The target is a winged helix-turn-helix domain-containing protein from the TACK group, possibly a single domain of it.

Target sequence: MNLDEYSKEQLWKMLVDAVHGSFMYASHKAYVRDSILPSQPEVSALELAERLSIPIAEGIVILEELAEAKKAQAAQPK

Starting nanobody, numbered sequentially like the target: QVQLVESGGGSVQPGGSLRLSCVVSGYTDILLGVGWFRQVPGKGLEWVSGISVEEGTAYYADSVKGRFTISQDNAKNTVYLQMNSLKPEDTAMYYCAALFLDPITKELSGYWGKGTQVTVSS

Co-folded model of the target and the binder:
């Protein structure tokens, strides 16, 4: 039986909290932003997980947050 | 097809303990997390506890912290909820739920178990 959207969001929030609680999260995110994305803008969360030896959920969160930050910067007035 | 099978429910007196199990099978997508929810008839679902399958990190609702412990086996297909110091207000149908990632479509999907009844009364 499929989860309703509220219950999926509760489980996903738990995973995001786990990712953010990792001591190395900020360092991994900065490395992806500064050293991987410039040459591989199409990198997947699965590839990040393998290359950096991080959980797949961390790869997903990093890519989503960096994509959102880039969208927010592009929308800012000068 | 994805199957989640809960077991370990039953009737206990206040202060007693139970251990719930959830066996997750039949999936081809990536299992990211497993959680426990509970429902009293006529009430909404309440999130109880969850575990990140990849990291083994456990989380708890405030109402169960210090009394319940979530864990997983080495194969990461079975999740346990050890419930200690049980109270009448813990009486509910307990459901496990699992969250998956389709690595191709990048979509998240989730599934319920059938539930197991926990009853705490004198």
């Amino acid at each position: 039986m499929n989860l309703d959207e509220y219950s999926k969001e509760q489980l996903w929030k738990m995973l995001v909290d786990a990712v953010h609680g990792s001591f190395m999260y900020a360092s991994h995110k900065a490395y992806v932003r500064d050293s991987i994305l410039p040459s591989q803008p199409e990198v997947s969360a699965l590839e990040l997980a393998e290359r950096l030896s991080i959980p797949i959920a961390e790869g997903i969160v990093i890519l989503e947050e960096l994509a959102e930050a880039k969208k927010a910067q592009a929308a800012q007035p000068k | 097809q994805v199957q989640l099978v809960e077991s370990g429910g039953g009737s206990v007196q206040p202060g007693g303990s139970l251990r719930l199990s959830c066996v997750v099978s039949g999936y081809t997508d990536i299992l990211l997390g497993v959680g426990w929810f509970r429902q009293v008839p006529g009430k909404g679902l309440e999130w109880v506890s969850g575990i990140s399958v990849e990291e083994g990190t456990a989380y708890y609702a405030d109402s169960v912290k210090g009394r319940f412990t979530i864990s997983q086996d080495n194969a990461k297909n079975t999740v346990y909820l050890q419930m200690n110091s049980l109270k009448p207000e813990d009486t509910a149908m307990y459901y496990c739920a699992a969250l998956f990632l389709d690595p191709i479509t990048k979509e998240l999907s989730g599934y319920w178990g059938k539930g197991t009844q926990v009853t705490v009364s004198s």

All structures here are computed rather than measured, so every effect on binding is a prediction.

The first variant, E54→V in the binder's CDR2, is predicted to weaken binding greatly. E54 lies against target P55 and I56 and hydrogen-bonds to the backbone of I56 and A57. Valine's side chain cannot form such bonds, which may be why the variant finds no reliable pose. The starting design remains the template, the best design so far, on which each new edit is made.

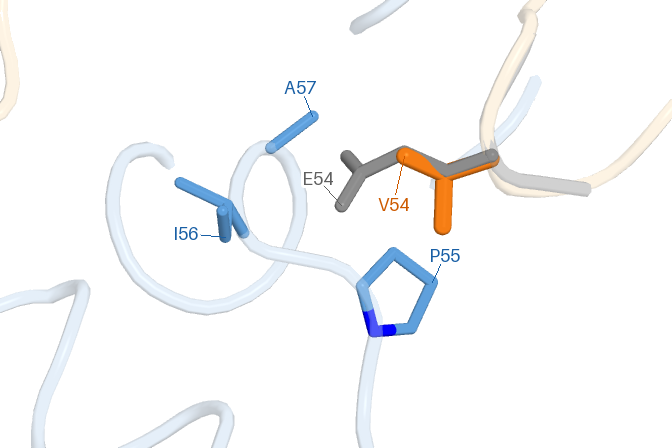
E54→V is laid onto the earlier pose near target P55, I56 and A57, with the old side chain gray, the new one orange and target residues blue. These views use one predicted model apiece and draw its polar contacts as dashes; the text follows the consensus of the predictions, so the two can differ.

With K106→R and G110→A together in CDR3, the modelled interface improves. Neither lysine nor arginine at 106 holds a steady contact. G110 made a backbone hydrogen bond with target L3, whereas A110 rests against target K8. Binder F37 and L45 gain contact with target Y6, while binder Y59 loses target D17 and its hydrogen bond to A18. The credit cannot be divided between the edits, and both enter the template.

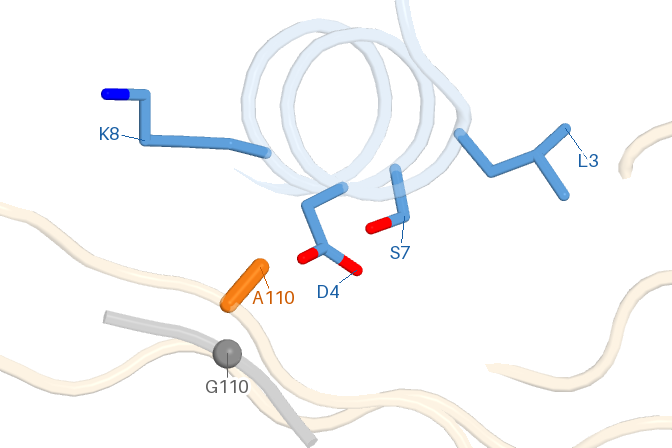
G110→A is shown with target L3, D4, S7 and K8.

A110→R underperforms by a wide margin in silico. Arginine keeps the contact with target K8 and adds a salt bridge to D4 and a hydrogen bond to S7. However, binder L45, L99 and W112 lose interactions with target Y6, K8 and L3, respectively. Accommodating the long side chain may cost its neighbours more than the new bonds repay.

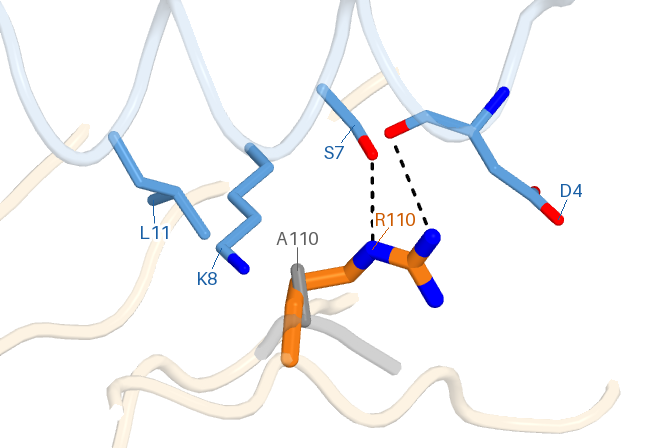
A110→R is shown with target D4, S7, K8 and L11.

L99→G, also in CDR3, is predicted to be highly deleterious. The leucine sits against K8, L11 and W12 on a target helix. Glycine removes that nonpolar surface and makes the loop more flexible, and either effect could explain why no convincing complex emerges.

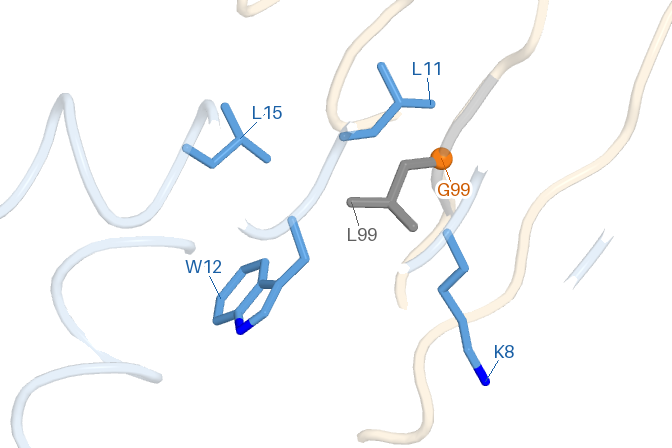
L99→G is laid onto the earlier pose beside target K8, L11, W12 and L15.

Combining G35→A in CDR1 with S109→I in CDR3 is predicted to be neutral. Alanine turns a glancing contact with target L11 into a firmer one, while isoleucine gives up the serine's faint contact with target K8. Binder F37 also loses L11, and L99 loses K8, so gains and losses may cancel. Neither edit is kept.

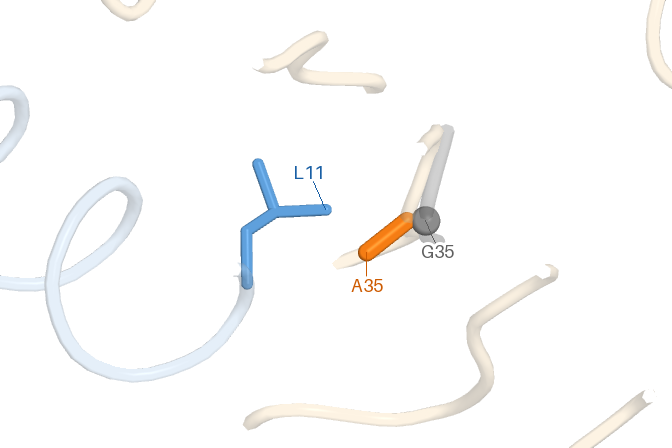
G35→A is shown with target L11.

The modelled interface deteriorates sharply under E54→V with L99→W. No dependable pose remains to show what replaces the glutamate's hold on target P55 and I56, or the leucine's on K8, L11 and W12. Since E54→V alone was very damaging in the starting design, this variant says little about tryptophan.

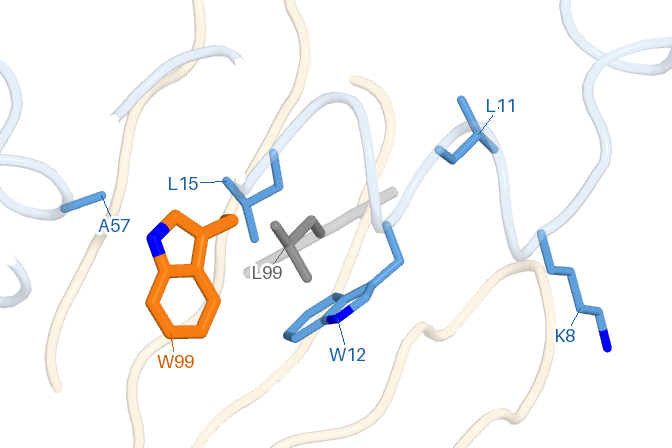
L99→W is shown with target K8, L11, W12, L15 and A57.

Pairing G35→P with L99→W is predicted to be very harmful. Both original residues meet target L11, the glycine only lightly, and the variant cannot be placed on the target with confidence. Proline may distort the binder's strand, or tryptophan may crowd the helix, but the two effects are not separated.

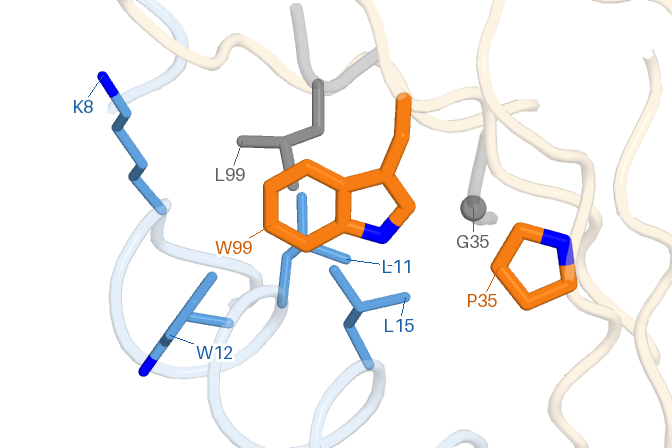
L99→W and G35→P are shown with target K8, L11, W12 and L15.

Y59→E in CDR2 is predicted to weaken binding. Tyrosine spans target M14 and A18, whereas glutamate reaches only M14. A broad aromatic ring probably covers this nonpolar stretch of helix better than a smaller, charged side chain.

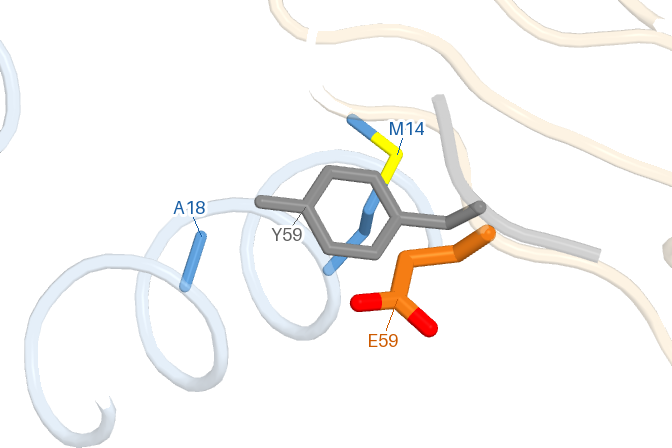
Y59→E is shown with target M14 and A18.

For E54→Y, the prediction is much weaker binding. The ring keeps target P55 and reaches A18 and V19, but the contact and backbone hydrogen bond with I56 disappear. Binder W47 and Y59 gain contacts, while I30, F37 and L45 lose some. Together with the valine result, this suggests that the glutamate's bonding to the target backbone is worth more than added nonpolar surface.

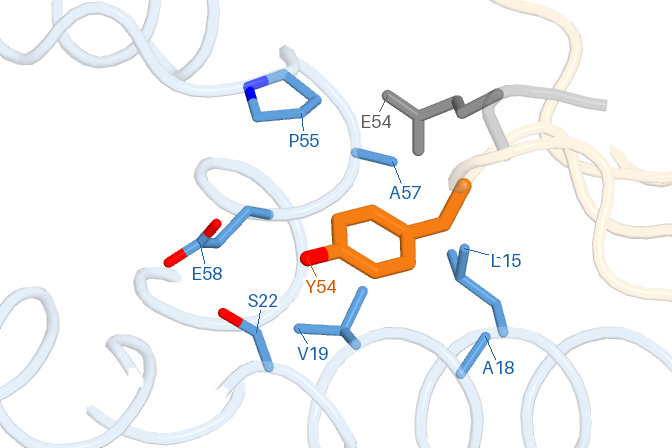
E54→Y is shown with the old binder laid onto the new pose, near target A18, V19, P55 and A57.

G35→Y underperforms the template in silico. Where glycine only brushed target L11, tyrosine lies against L11 and M14 and hydrogen-bonds to the L11 backbone. Binder W47 gains M14, but Y59 loses it, F37 loses target S7, and L45 loses its hydrogen bond to target Y6. The position seems to have room for a methyl group, while a ring displaces existing contacts.

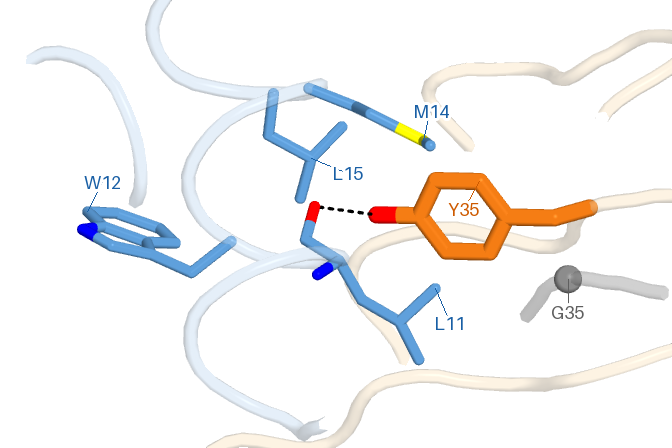
G35→Y is shown with target L11, W12, M14 and L15.

L101→Y in CDR3 is predicted to strengthen binding. Both side chains lie against target I60, so the contacts alone do not explain the gain. The larger, flat ring may cover this hydrophobic patch more fully. Y101 joins the template.

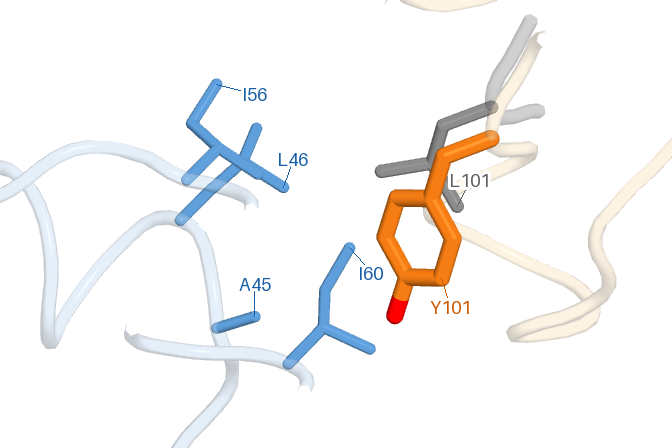
L101→Y is shown with target A45, L46, I56 and I60.

Y101→R is predicted to be strongly deleterious. The ring that met target I60 is gone, and the variant has no trustworthy pose. A charged group is probably costly to bury among the aliphatic side chains here.

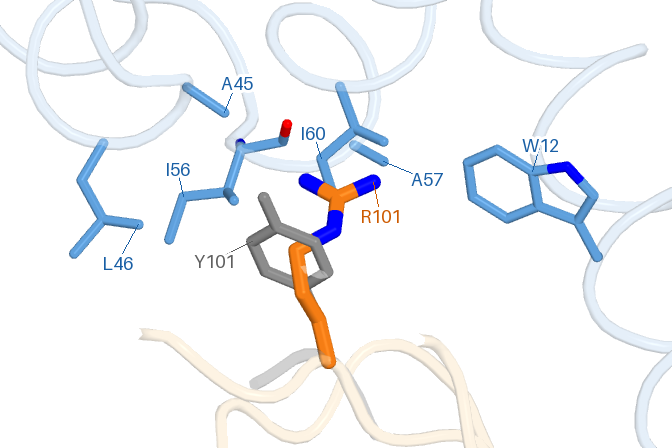
Y101→R is laid onto the earlier pose near target W12, L46, I56 and I60.

When S52→Y in CDR2 accompanies L99→F, the modelled interface deteriorates. S52 only grazed target M14 and L15, whereas tyrosine meets L15, A18 and A57. Phenylalanine keeps target L11 and W12 but trades K8 for L15. Despite gains by binder L32 and W47, I30 loses target L46 and W112 loses its hydrogen bond to target D4. The added bulk may shift the binder, though neither ring can be blamed individually.

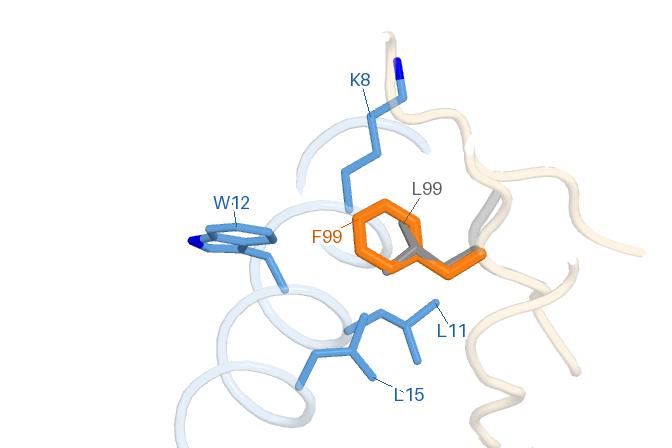
L99→F is shown with target K8, L11, W12 and L15.

A110→R, now on the template carrying Y101, is predicted to be harmful. Arginine again adds a salt bridge to target D4 and a hydrogen bond to S7, and binder W47 gains target Y6 and Q10. As before, binder L99 loses target K8. The repetition suggests that a long side chain here disturbs the neighbouring fit, however attractive its own bonds look.

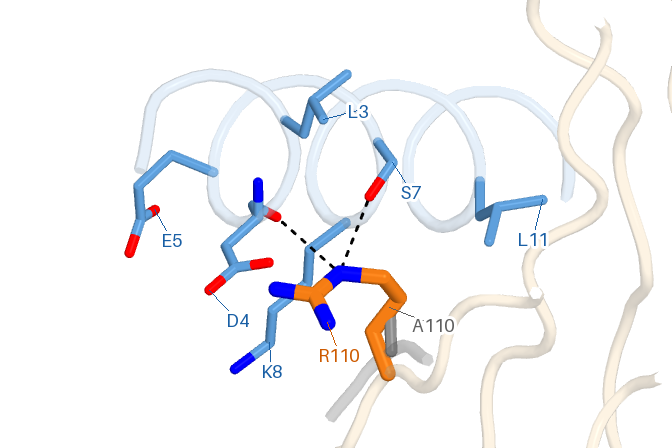
A110→R is shown with target D4, E5, S7 and K8.

G33→A in CDR1 with Y101→P is predicted to weaken binding. G33 lightly touched target L11 and L15, and alanine settles against L15. Proline still meets target I60, and binder R106 joins it there, but binder P103 loses target L46. Proline may reshape CDR3, although the alanine could also contribute.

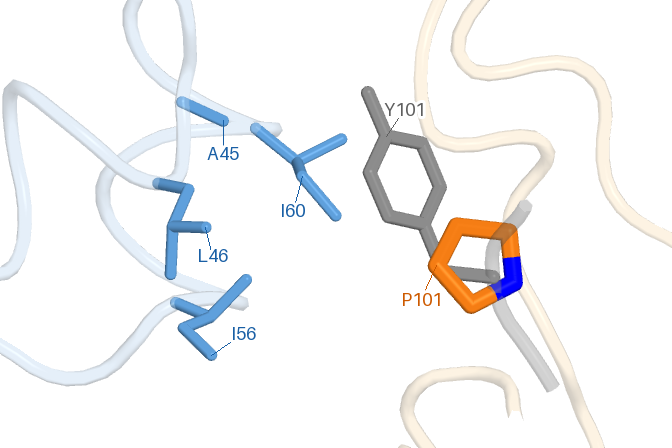
Y101→P is shown with target A45, L46, I56 and I60.

A97→V, at the base of CDR3, is predicted to be harmless. Valine makes fuller contact with target S7 and L11 than alanine did, and binder W112 gains a hydrogen bond to S7. These additions bring no clear advantage, for reasons the contacts do not reveal, and the template keeps A97.

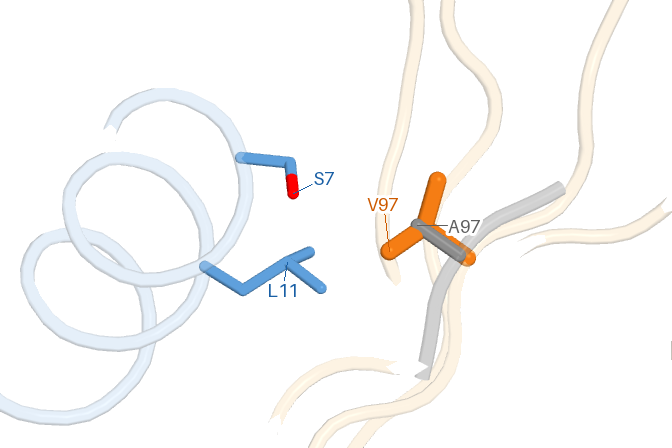
A97→V is shown with target S7 and L11.

The variant with L32→V in CDR1 and R106→I falls far short of the template in silico. L32 bridges target L15 and I56, but the shorter valine reaches only L15. R106, which in this template hydrogen-bonds to the backbone of target E42, gives way to an isoleucine resting on S44. Binder L99 also loses target W12, while W47 and Y59 gain contacts. Either edit, or both, could be responsible.

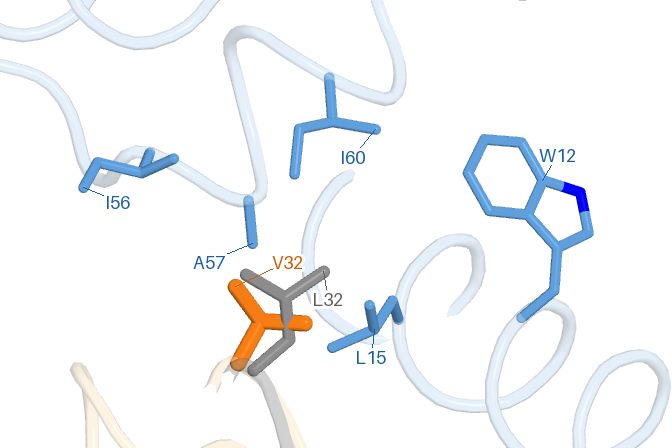
L32→V is shown with target W12, L15, I56, A57 and I60.

Y101→E is predicted to weaken binding severely. With a carboxylate replacing the ring against target I60, no credible pose is found. Since arginine fared similarly, the patch appears to disfavor charge of either sign.

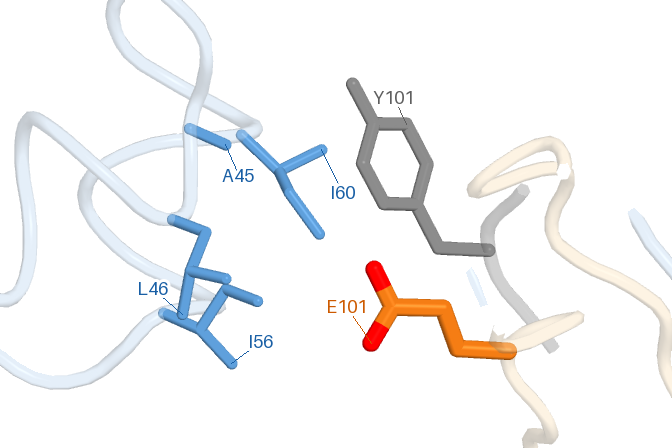
Y101→E is shown with target A45, L46, I56 and I60.

The best design overall carries L101→Y, K106→R and G110→A. It far outperforms the starting nanobody in silico, and its interface is predicted with confidence.

Final sequence: QVQLVESGGGSVQPGGSLRLSCVVSGYTDILLGVGWFRQVPGKGLEWVSGISVEEGTAYYADSVKGRFTISQDNAKNTVYLQMNSLKPEDTAMYYCAALFYDPITRELSAYWGKGTQVTVSS

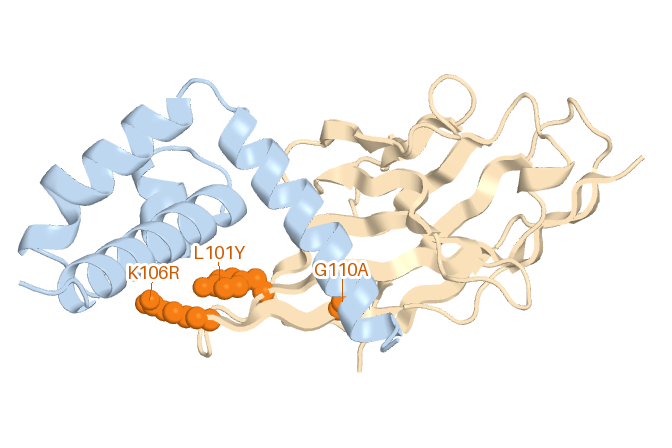
The final complex has the target in pale blue, the binder in pale orange and the side chains that differ from the start as orange spheres.

For this target, the predictions favor close nonpolar cover of its helices, anchored by hydrogen bonds to its backbone. Binder position 99 suits leucine against target K8, L11 and W12. Position 101 prefers tyrosine to leucine against target I60, and position 59 prefers tyrosine to glutamate over target M14 and A18. Position 54 favors glutamate, which bonds to the backbone of target I56 and A57.

Binder L32 bridging target L15 and I56, and R106 reaching target E42, are worth retaining, although neither was edited alone. Binder I30, F37, L45, P103, L108 and W112 add further cover, but their alternatives are untested. Small residues suit binder positions 35 and 110.

The predictions argue against charge at 101, glycine at 99, valine or tyrosine at 54, tyrosine at 35 and arginine at 110. Aromatic rings at 99 also fared poorly, though only alongside other edits. Throughout, a new contact is worth having only if it repays what the neighbouring residues lose.